Side-chain replacements in a nanobody against a Bacillota Smr domain-containing protein

Target, an Smr domain-containing protein from Bacillota (possibly one domain of it): MVAAVNLEAGMPTVEIALRRLELGLSDARMRHAAAVRLIHGYGSSGRGGAIHDGVHSHLARMKSQGKIREFVPGEEFSPFSQQARNALALCPELSRDRDFARENRGVTLVVL

Starting nanobody, numbered sequentially along the chain: EVQLVESGGGLVQAGGSLRLSCVASGIDIRKNYMAWYRQPPGNERDWVATIRGSRTAYADSVKGRFTVSRDNAKNTLYLQMNSLEPEDTATYYCWDFDNKIWGQGTLVTVSS

Computed backbone of the complex, before any changes:
Amino acid sequence: MVAAVNLEAGMPTVEIALRRLELGLSDARMRHAAAVRLIHGYGSSGRGGAIHDGVHSHLARMKSQGKIREFVPGEEFSPFSQQARNALALCPELSRDRDFARENRGVTLVVL
Amino acid sequence: EVQLVESGGGLVQAGGSLRLSCVASGIDIRKNYMAWYRQPPGNERDWVATIRGSRTAYADSVKGRFTVSRDNAKNTLYLQMNSLEPEDTATYYCWDFDNKIWGQGTLVTVSS
């Protein structure tokens, strides 16, 4: 089961988006979701997505702390990427996800 | 029934070459993400190479020595292995990311 969490609604600051991220992951864990699709957008202002970059930095820290098992930037979400191969081994249903192999920079997959 | 059957493994001296085959039946692999993995004795399966269409990617340990390819007319995946080293000793498996099916494996032993 892959839960969806929208981080970008209302054009939030990076700080607000990261709080939504933390709350969304906590909620997904309580619901026993295997993975989460984070919807954060990319470059809507033409600047390359501060939320995108902040989310990835935050998830990297969470992974190093053991709080998540893996994350996959949407642009890396195919079997050509090690992060994607790790995620697919942990959560095989991700190969059926609507963003699989689409290189969608506006989303990130998290394996809990 | 759907299956992947590997062949072409065997004993070979270091510096030698082998070509592995993976014949798919019951599925069409032409548009699928196909991969080779290997499992050294006493270890976990390691990714070797991925192919889809004309795009390929390789593990750093095999780049320049191994080539993944496909014969669409025969619905067959190949792994050409050159300059074999003792650390290449493993059971080699083909994997279909789209259908989530493993082959049975073919053993490659590289002697020094």
């Amino acid at each position: 089961m892959v839960a969806a969490v929208n981080l970008e609604a209302g054009m939030p600051t990076v700080e607000i988006a990261l709080r939504r991220l933390e709350l969304g992951l906590s909620d997904a864990r309580m619901r026993h979701a295997a993975a989460v699709r984070l919807i954060h957008g990319y470059g809507s202002s033409g600047r390359g997505g501060a939320i995108h970059d902040g989310v990835h930095s935050h998830l990297a820290r969470m992974k190093s702390q053991g709080k998540i098992r893996e994350f996959v930037p949407g642009e890396e979400f195919s079997p050509f990427s090690q992060q994607a191969r790790n995620a697919l081994a942990l959560c095989p249903e991700l190969s059926r996800d609507r963003d699989f192999a689409r290189e969608n920079r506006g989303v990130t997959l998290v394996v809990l | 029934e759907v299956q992947l059957v590997e062949s072409g493994g065997g004993l070979v001296q270091a510096g030698g070459s082998l070509r592995l085959s993976c014949v798919a039946s019951g599925i069409d692999i032409r548009k699928n993400y196909m991969a080779w993995y290997r499992q050294p004795p006493g270890n976990e399966r390691d990714w070797v190479a991925t192919i889809r269409g004309s795009r390929t990617a390789y593990a750093d340990s095999v780049k320049g020595r191994f080539t993944v390819s496909r014969d669409n007319a025969k619905n067959t995946l190949y792994l050409q292995m050159n300059s074999l080293e003792p650390e290449d000793t493993a059971t080699y498996y083909c994997w279909d990311f789209d259908n989530k099916i493993w082959g049975q494996g073919t053993l490659v032993t590289v002697s020094s």

All structures and all effects on binding described here were computed, not measured.

1. The first mutant combined three nanobody replacements: R to G at position 52, T to D at position 56 and K to Y at position 100. It scored far below the starting sequence, which remained the working design. In CDR2, R52 had rested against target F80 and T56 had grazed it. In CDR3, K100 had contacted target P92 and hydrogen-bonded to S95, near the like charge of R96. The mutant could not be placed reliably on the target, and no single replacement could be blamed.

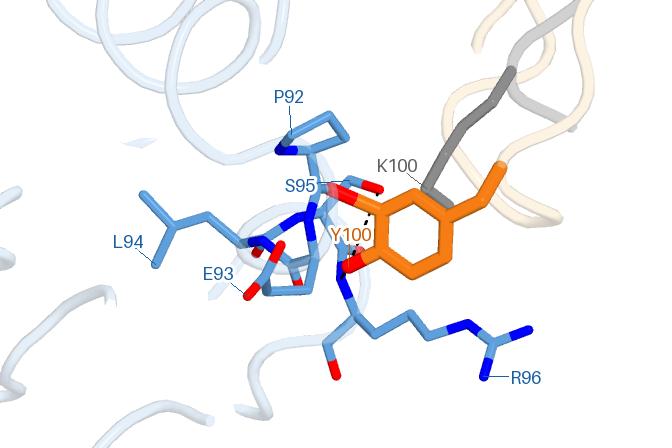
K to Y at position 100 beside target P92 through R96, with the old side chain gray, the new one orange and target residues blue. Here and below, any dashes link polar atoms that lie close in one sampled model; the text goes by what most predictions agree on, which may be fewer bonds.

2. Replacing A with K at position 57, in CDR2, was predicted to be beneficial, and this became the working design. Both side chains lay against target F80. Lysine's long hydrocarbon stem may have covered the ring better than a methyl group, although the unchanged contact did not establish this.

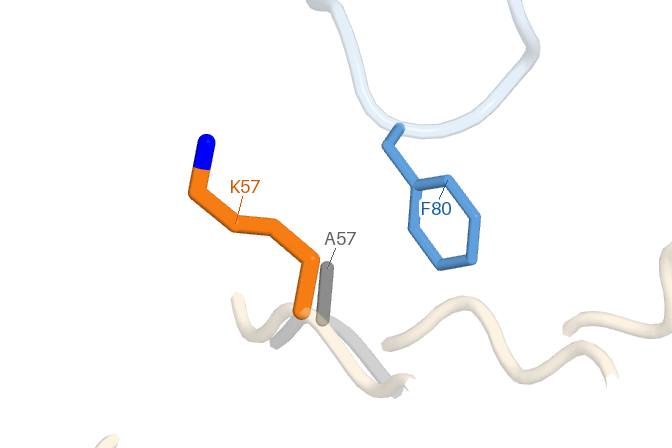
A to K at position 57, with target F80.

3. With Y to F at position 33, R to H at position 52 and R to K at position 55, predicted affinity rose, and all three were carried forward. In CDR1, Y33 had touched target P79, F80 and A101; F33 kept these and added S78 and F100. Removing the hydroxyl perhaps let the ring settle further into these largely nonpolar loops. H52 and K55 stayed against target F80, while the salt bridge from position 55 to target E103 disappeared. That bridge appeared dispensable, but the gain could be credited only to the combination.

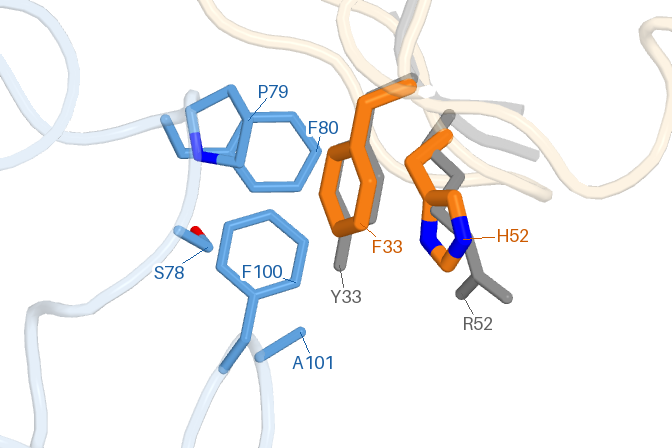
Y to F at position 33 and R to H at position 52, with target S78, P79, F80, F100 and A101.

4. The next mutant carried F to R at position 33, T to S at position 50 and I to P at position 51. Predicted affinity fell sharply, and it was discarded. Previously, F33 had nestled among the target loops, T50 had contacted target P79 and F80 and hydrogen-bonded to the P79 backbone, and I51 had brushed F80. No dependable complex emerged. A charge on a nonpolar patch, a lost methyl group or a backbone strained by proline could each have contributed.

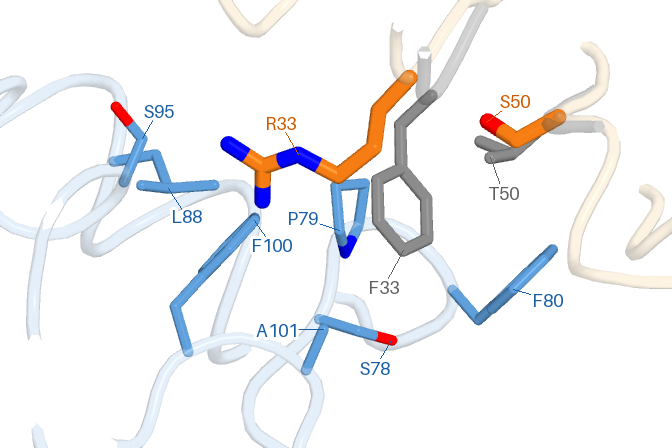
F to R at position 33 and T to S at position 50, laid onto the earlier pose, with target residues including P79, F80 and F100.

5. On its own, F to Q at position 33 was predicted to be strongly deleterious, so F33 stayed. The binding arrangement became uncertain. Polar, flexible glutamine was presumably a poor substitute for a flat ring against target P79, F80 and F100.

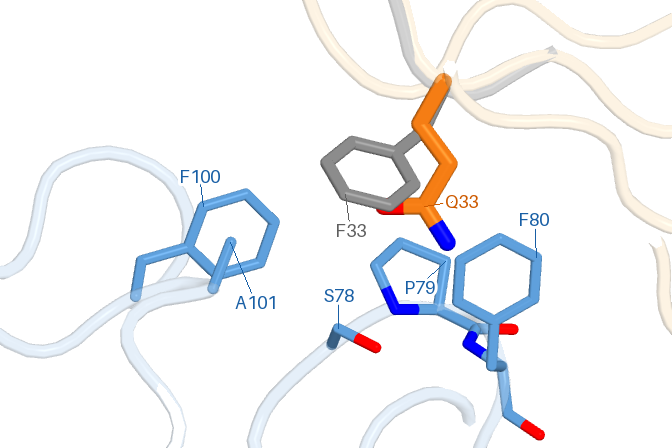
F to Q at position 33, laid onto the earlier pose, with target S78, P79, F80, F100 and A101.

6. The reversion of K to A at position 57 scored far below the working design, which kept its lysine. K57 had leaned on target F80, and without it no convincing placement was found. Because alanine had been compatible with the starting interface, the replacements at positions 33, 52 and 55 may have made the nanobody more dependent on K57.

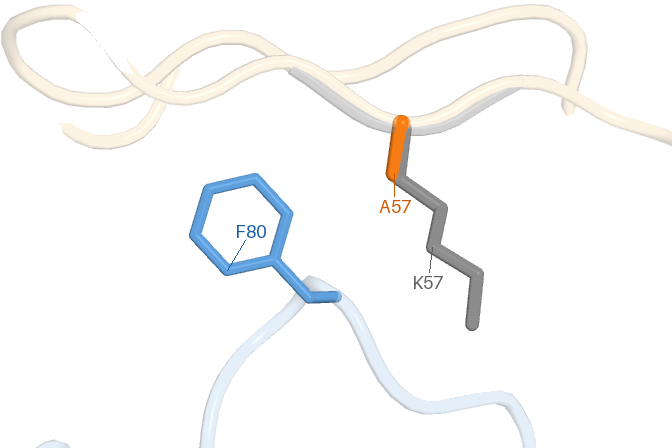
K to A at position 57, laid onto the earlier pose, with target F80.

7. Changing I to V at position 51 was predicted to be neutral and was not adopted. Either residue only skimmed target F80, so trimming one carbon probably left the interface much as it was.

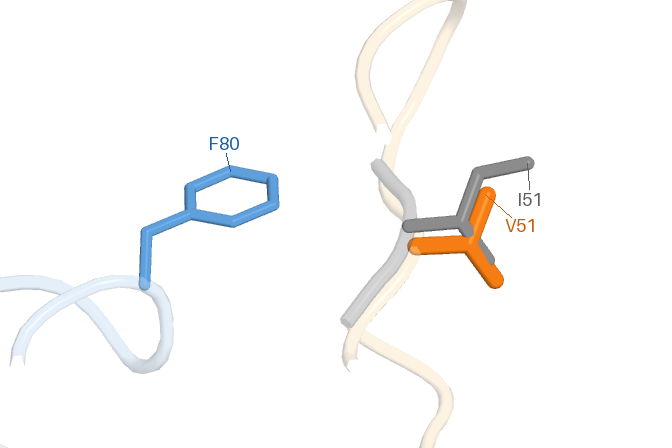
I to V at position 51, with target F80.

8. After T to V at position 50, predicted affinity held about level, and T50 was retained. Valine, similar in shape but lacking the hydroxyl, still touched target F80 but lost both the contact and the hydrogen bond with P79. Elsewhere, nanobody K57 gained a hydrogen bond to the target F80 backbone, and K100 lost its bond to target S95. The threonine hydroxyl therefore seemed inessential, possibly because the new bond compensated.

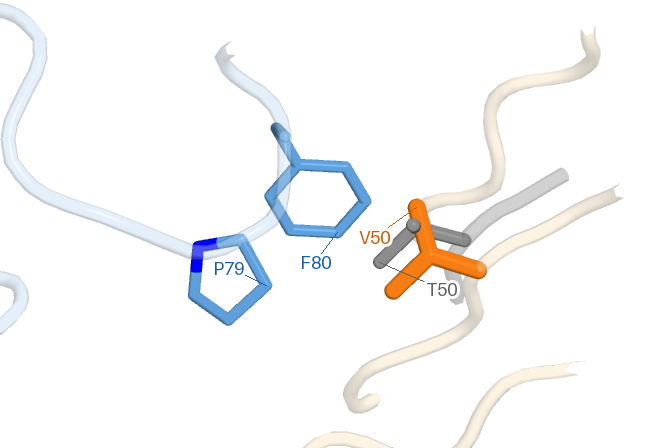
T to V at position 50, with target P79 and F80.

9. A mutant with K to Y at position 57 scored far below the working design and was dropped. Lysine had lain along target F80, whereas tyrosine gave no trustworthy complex. An aromatic neighbour thus did not guarantee that another ring would suit. Taken with the alanine result, this suggested a need for lysine's reach, flexibility or charge.

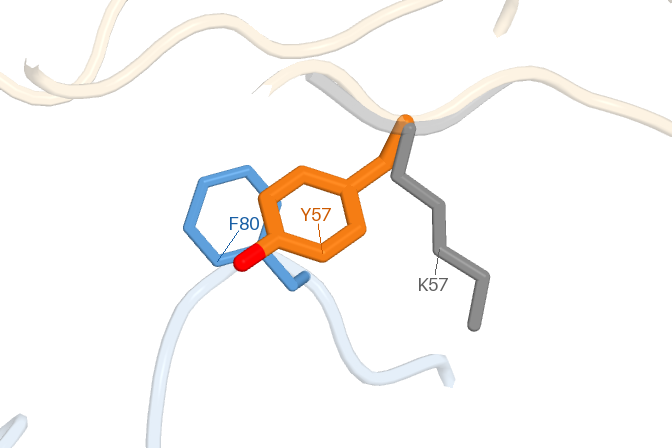
K to Y at position 57, laid onto the earlier pose, with target F80.

10. In CDR3, F to M at position 97 made predicted affinity fall steeply, and F97 remained. Its ring had spanned target P79 in a loop and R85 and L88 in a helix. Methionine is also hydrophobic, yet the mutant's position on the target was unresolved, suggesting that the ring's breadth and rigidity mattered.

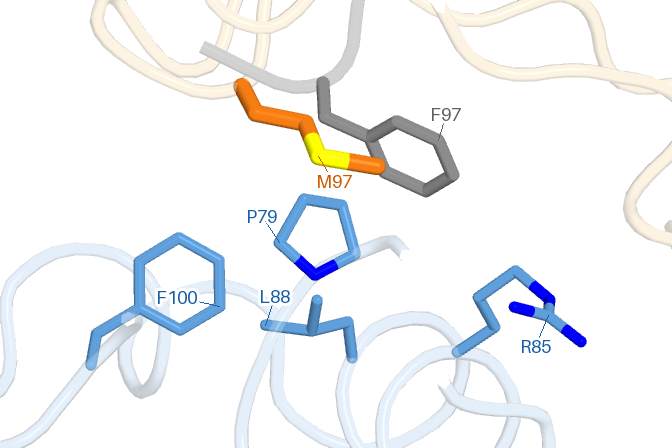
F to M at position 97, with target P79, R85, L88 and F100.

11. Replacing T with L at position 50 was predicted to be highly deleterious and was rejected. Leucine still met target P79 and F80, but the hydrogen bond to the P79 backbone vanished, as did the one from nanobody K100 to target S95. Valine had lost both bonds without penalty, so leucine's extra bulk, or the absence of a compensating K57 bond, was a likelier cause.

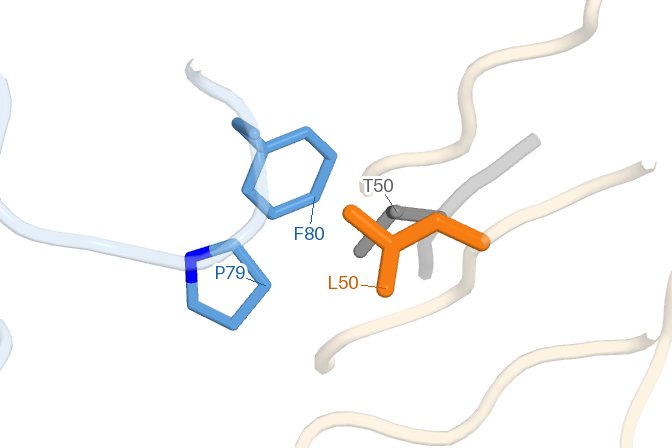
T to L at position 50, with target P79 and F80.

12. Three replacements came together: T to I at position 56, F to N at position 97 and K to Y at position 100. The mutant scored below the working design and was set aside. Position 56 stayed at the fringe of target F80. N97 kept target P79 but lost R85 and L88, while Y100 stayed on P92 and hydrogen-bonded to the L88 backbone instead of S95. Nanobody T50 also lost its bond to P79. Reduced contact with the helix was a plausible cost, though the effects could not be separated.

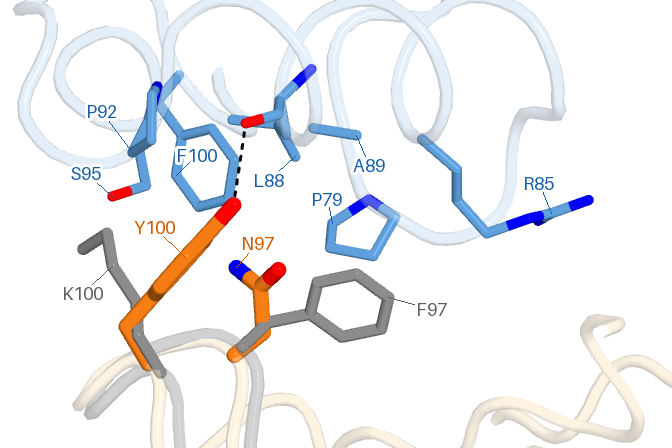
F to N at position 97 and K to Y at position 100, with target residues including P79, R85, L88, P92 and S95.

13. With F to I at position 97, predicted affinity fell a long way, leaving the working design unchanged. No credible binding geometry was obtained. Branched isoleucine probably could not reproduce the ring's fit across target P79, R85 and L88, a further sign that hydrophobicity alone was insufficient.

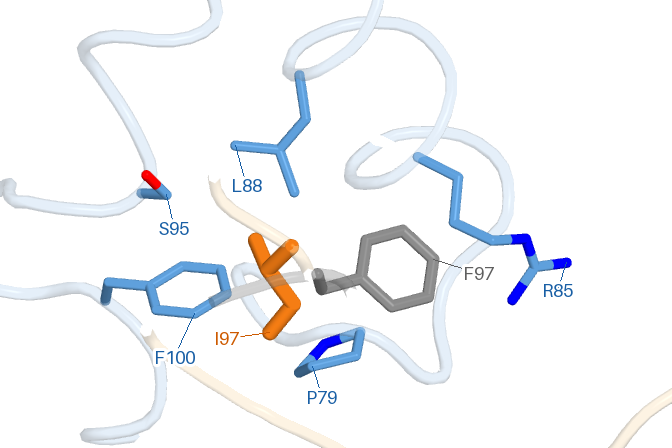
F to I at position 97, with target P79, R85, L88, S95 and F100.

14. The replacement of K with I at position 100 scored above the working design and was incorporated. Isoleucine gave up the hydrogen bond to target S95 but extended the contact from P92 to E93 and R96. Meanwhile, the backbone of nanobody F97 bonded to target S95, and K57 bonded to the target F80 backbone. An uncharged, nonpolar side chain may have better suited the proline and the hydrocarbon portions of its charged neighbours, and the new bonds may also have helped.

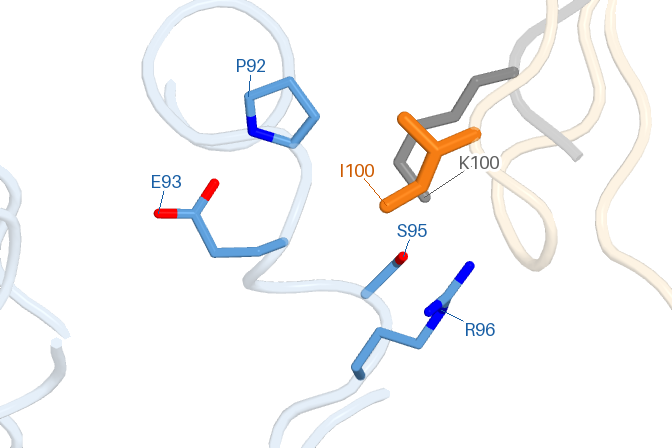
K to I at position 100, with target P92, E93, S95 and R96.

15. Changing F to G at position 97 was predicted to be severely deleterious, so phenylalanine was kept. By now F97 touched target P79 and L88 and bonded to S95 through its backbone. Glycine could in principle make that bond, but the mutant had no well-defined placement. Losing the ring and loosening CDR3 were both plausible reasons.

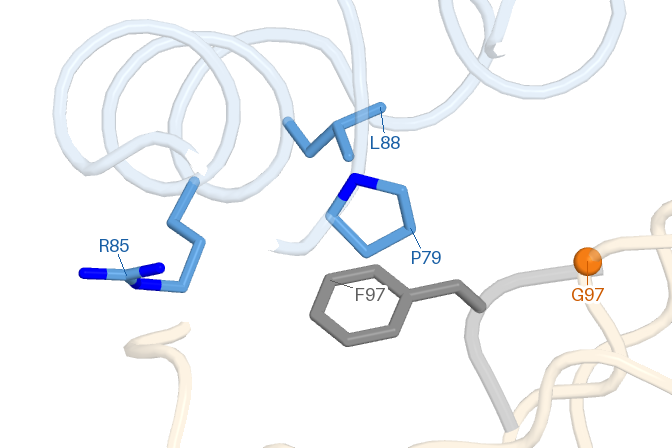
F to G at position 97, with target P79, R85 and L88.

16. A mutant with D to Y at position 98 scored about level with the working design and was not carried forward. Aspartate had made only glancing contact with target S95, R96 and F100. Tyrosine lay against R96 and hydrogen-bonded to it through its own backbone. The contacts did not explain why these additions brought no predicted gain.

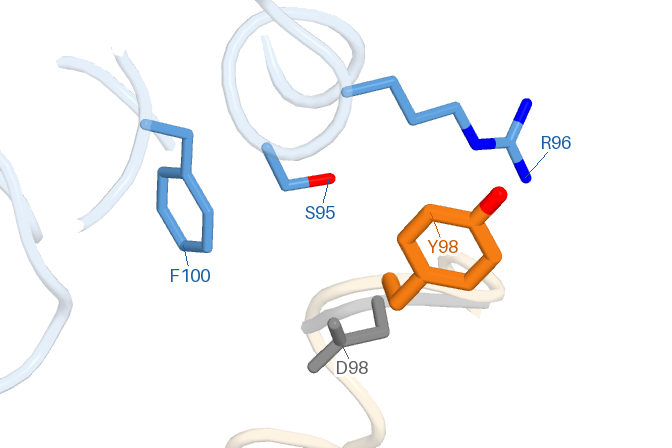
D to Y at position 98, with target S95, R96 and F100.

The best design overall was mutant 14, carrying F33, H52, K55, K57 and I100. It scored far above the starting nanobody, and its interface was predicted with confidence.

Final sequence: EVQLVESGGGLVQAGGSLRLSCVASGIDIRKNFMAWYRQPPGNERDWVATIHGSKTKYADSVKGRFTVSRDNAKNTLYLQMNSLEPEDTATYYCWDFDNIIWGQGTLVTVSS

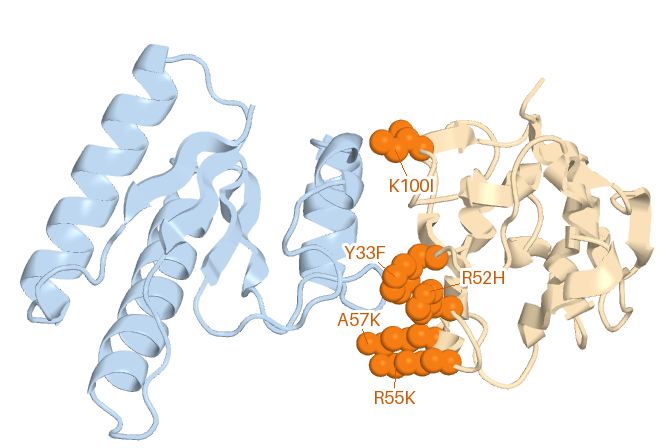
The whole final complex, with the target pale blue, the nanobody pale orange and side chains that differ from the start as orange spheres.

The predictions favored a binder that covered the target's P79 and F80 loop and reached onto the neighbouring helical surface. Phenylalanine was preferred at nanobody position 33, against the loops, and at position 97, between target P79 and L88. Around target F80, they favored lysine at position 57 and a small, branched threonine or valine at position 50, with H52 and K55 accepted as part of a combination. Nonpolar isoleucine suited position 100, against target P92, E93 and R96. Framework W47 rested on target R85 but was never varied.

The predictions argued against glutamine at position 33, leucine at 50, alanine or tyrosine at 57, and every nonaromatic residue tried at 97. Overall, they appeared to reward side chains of fitting shape more consistently than any single hydrogen bond or salt bridge.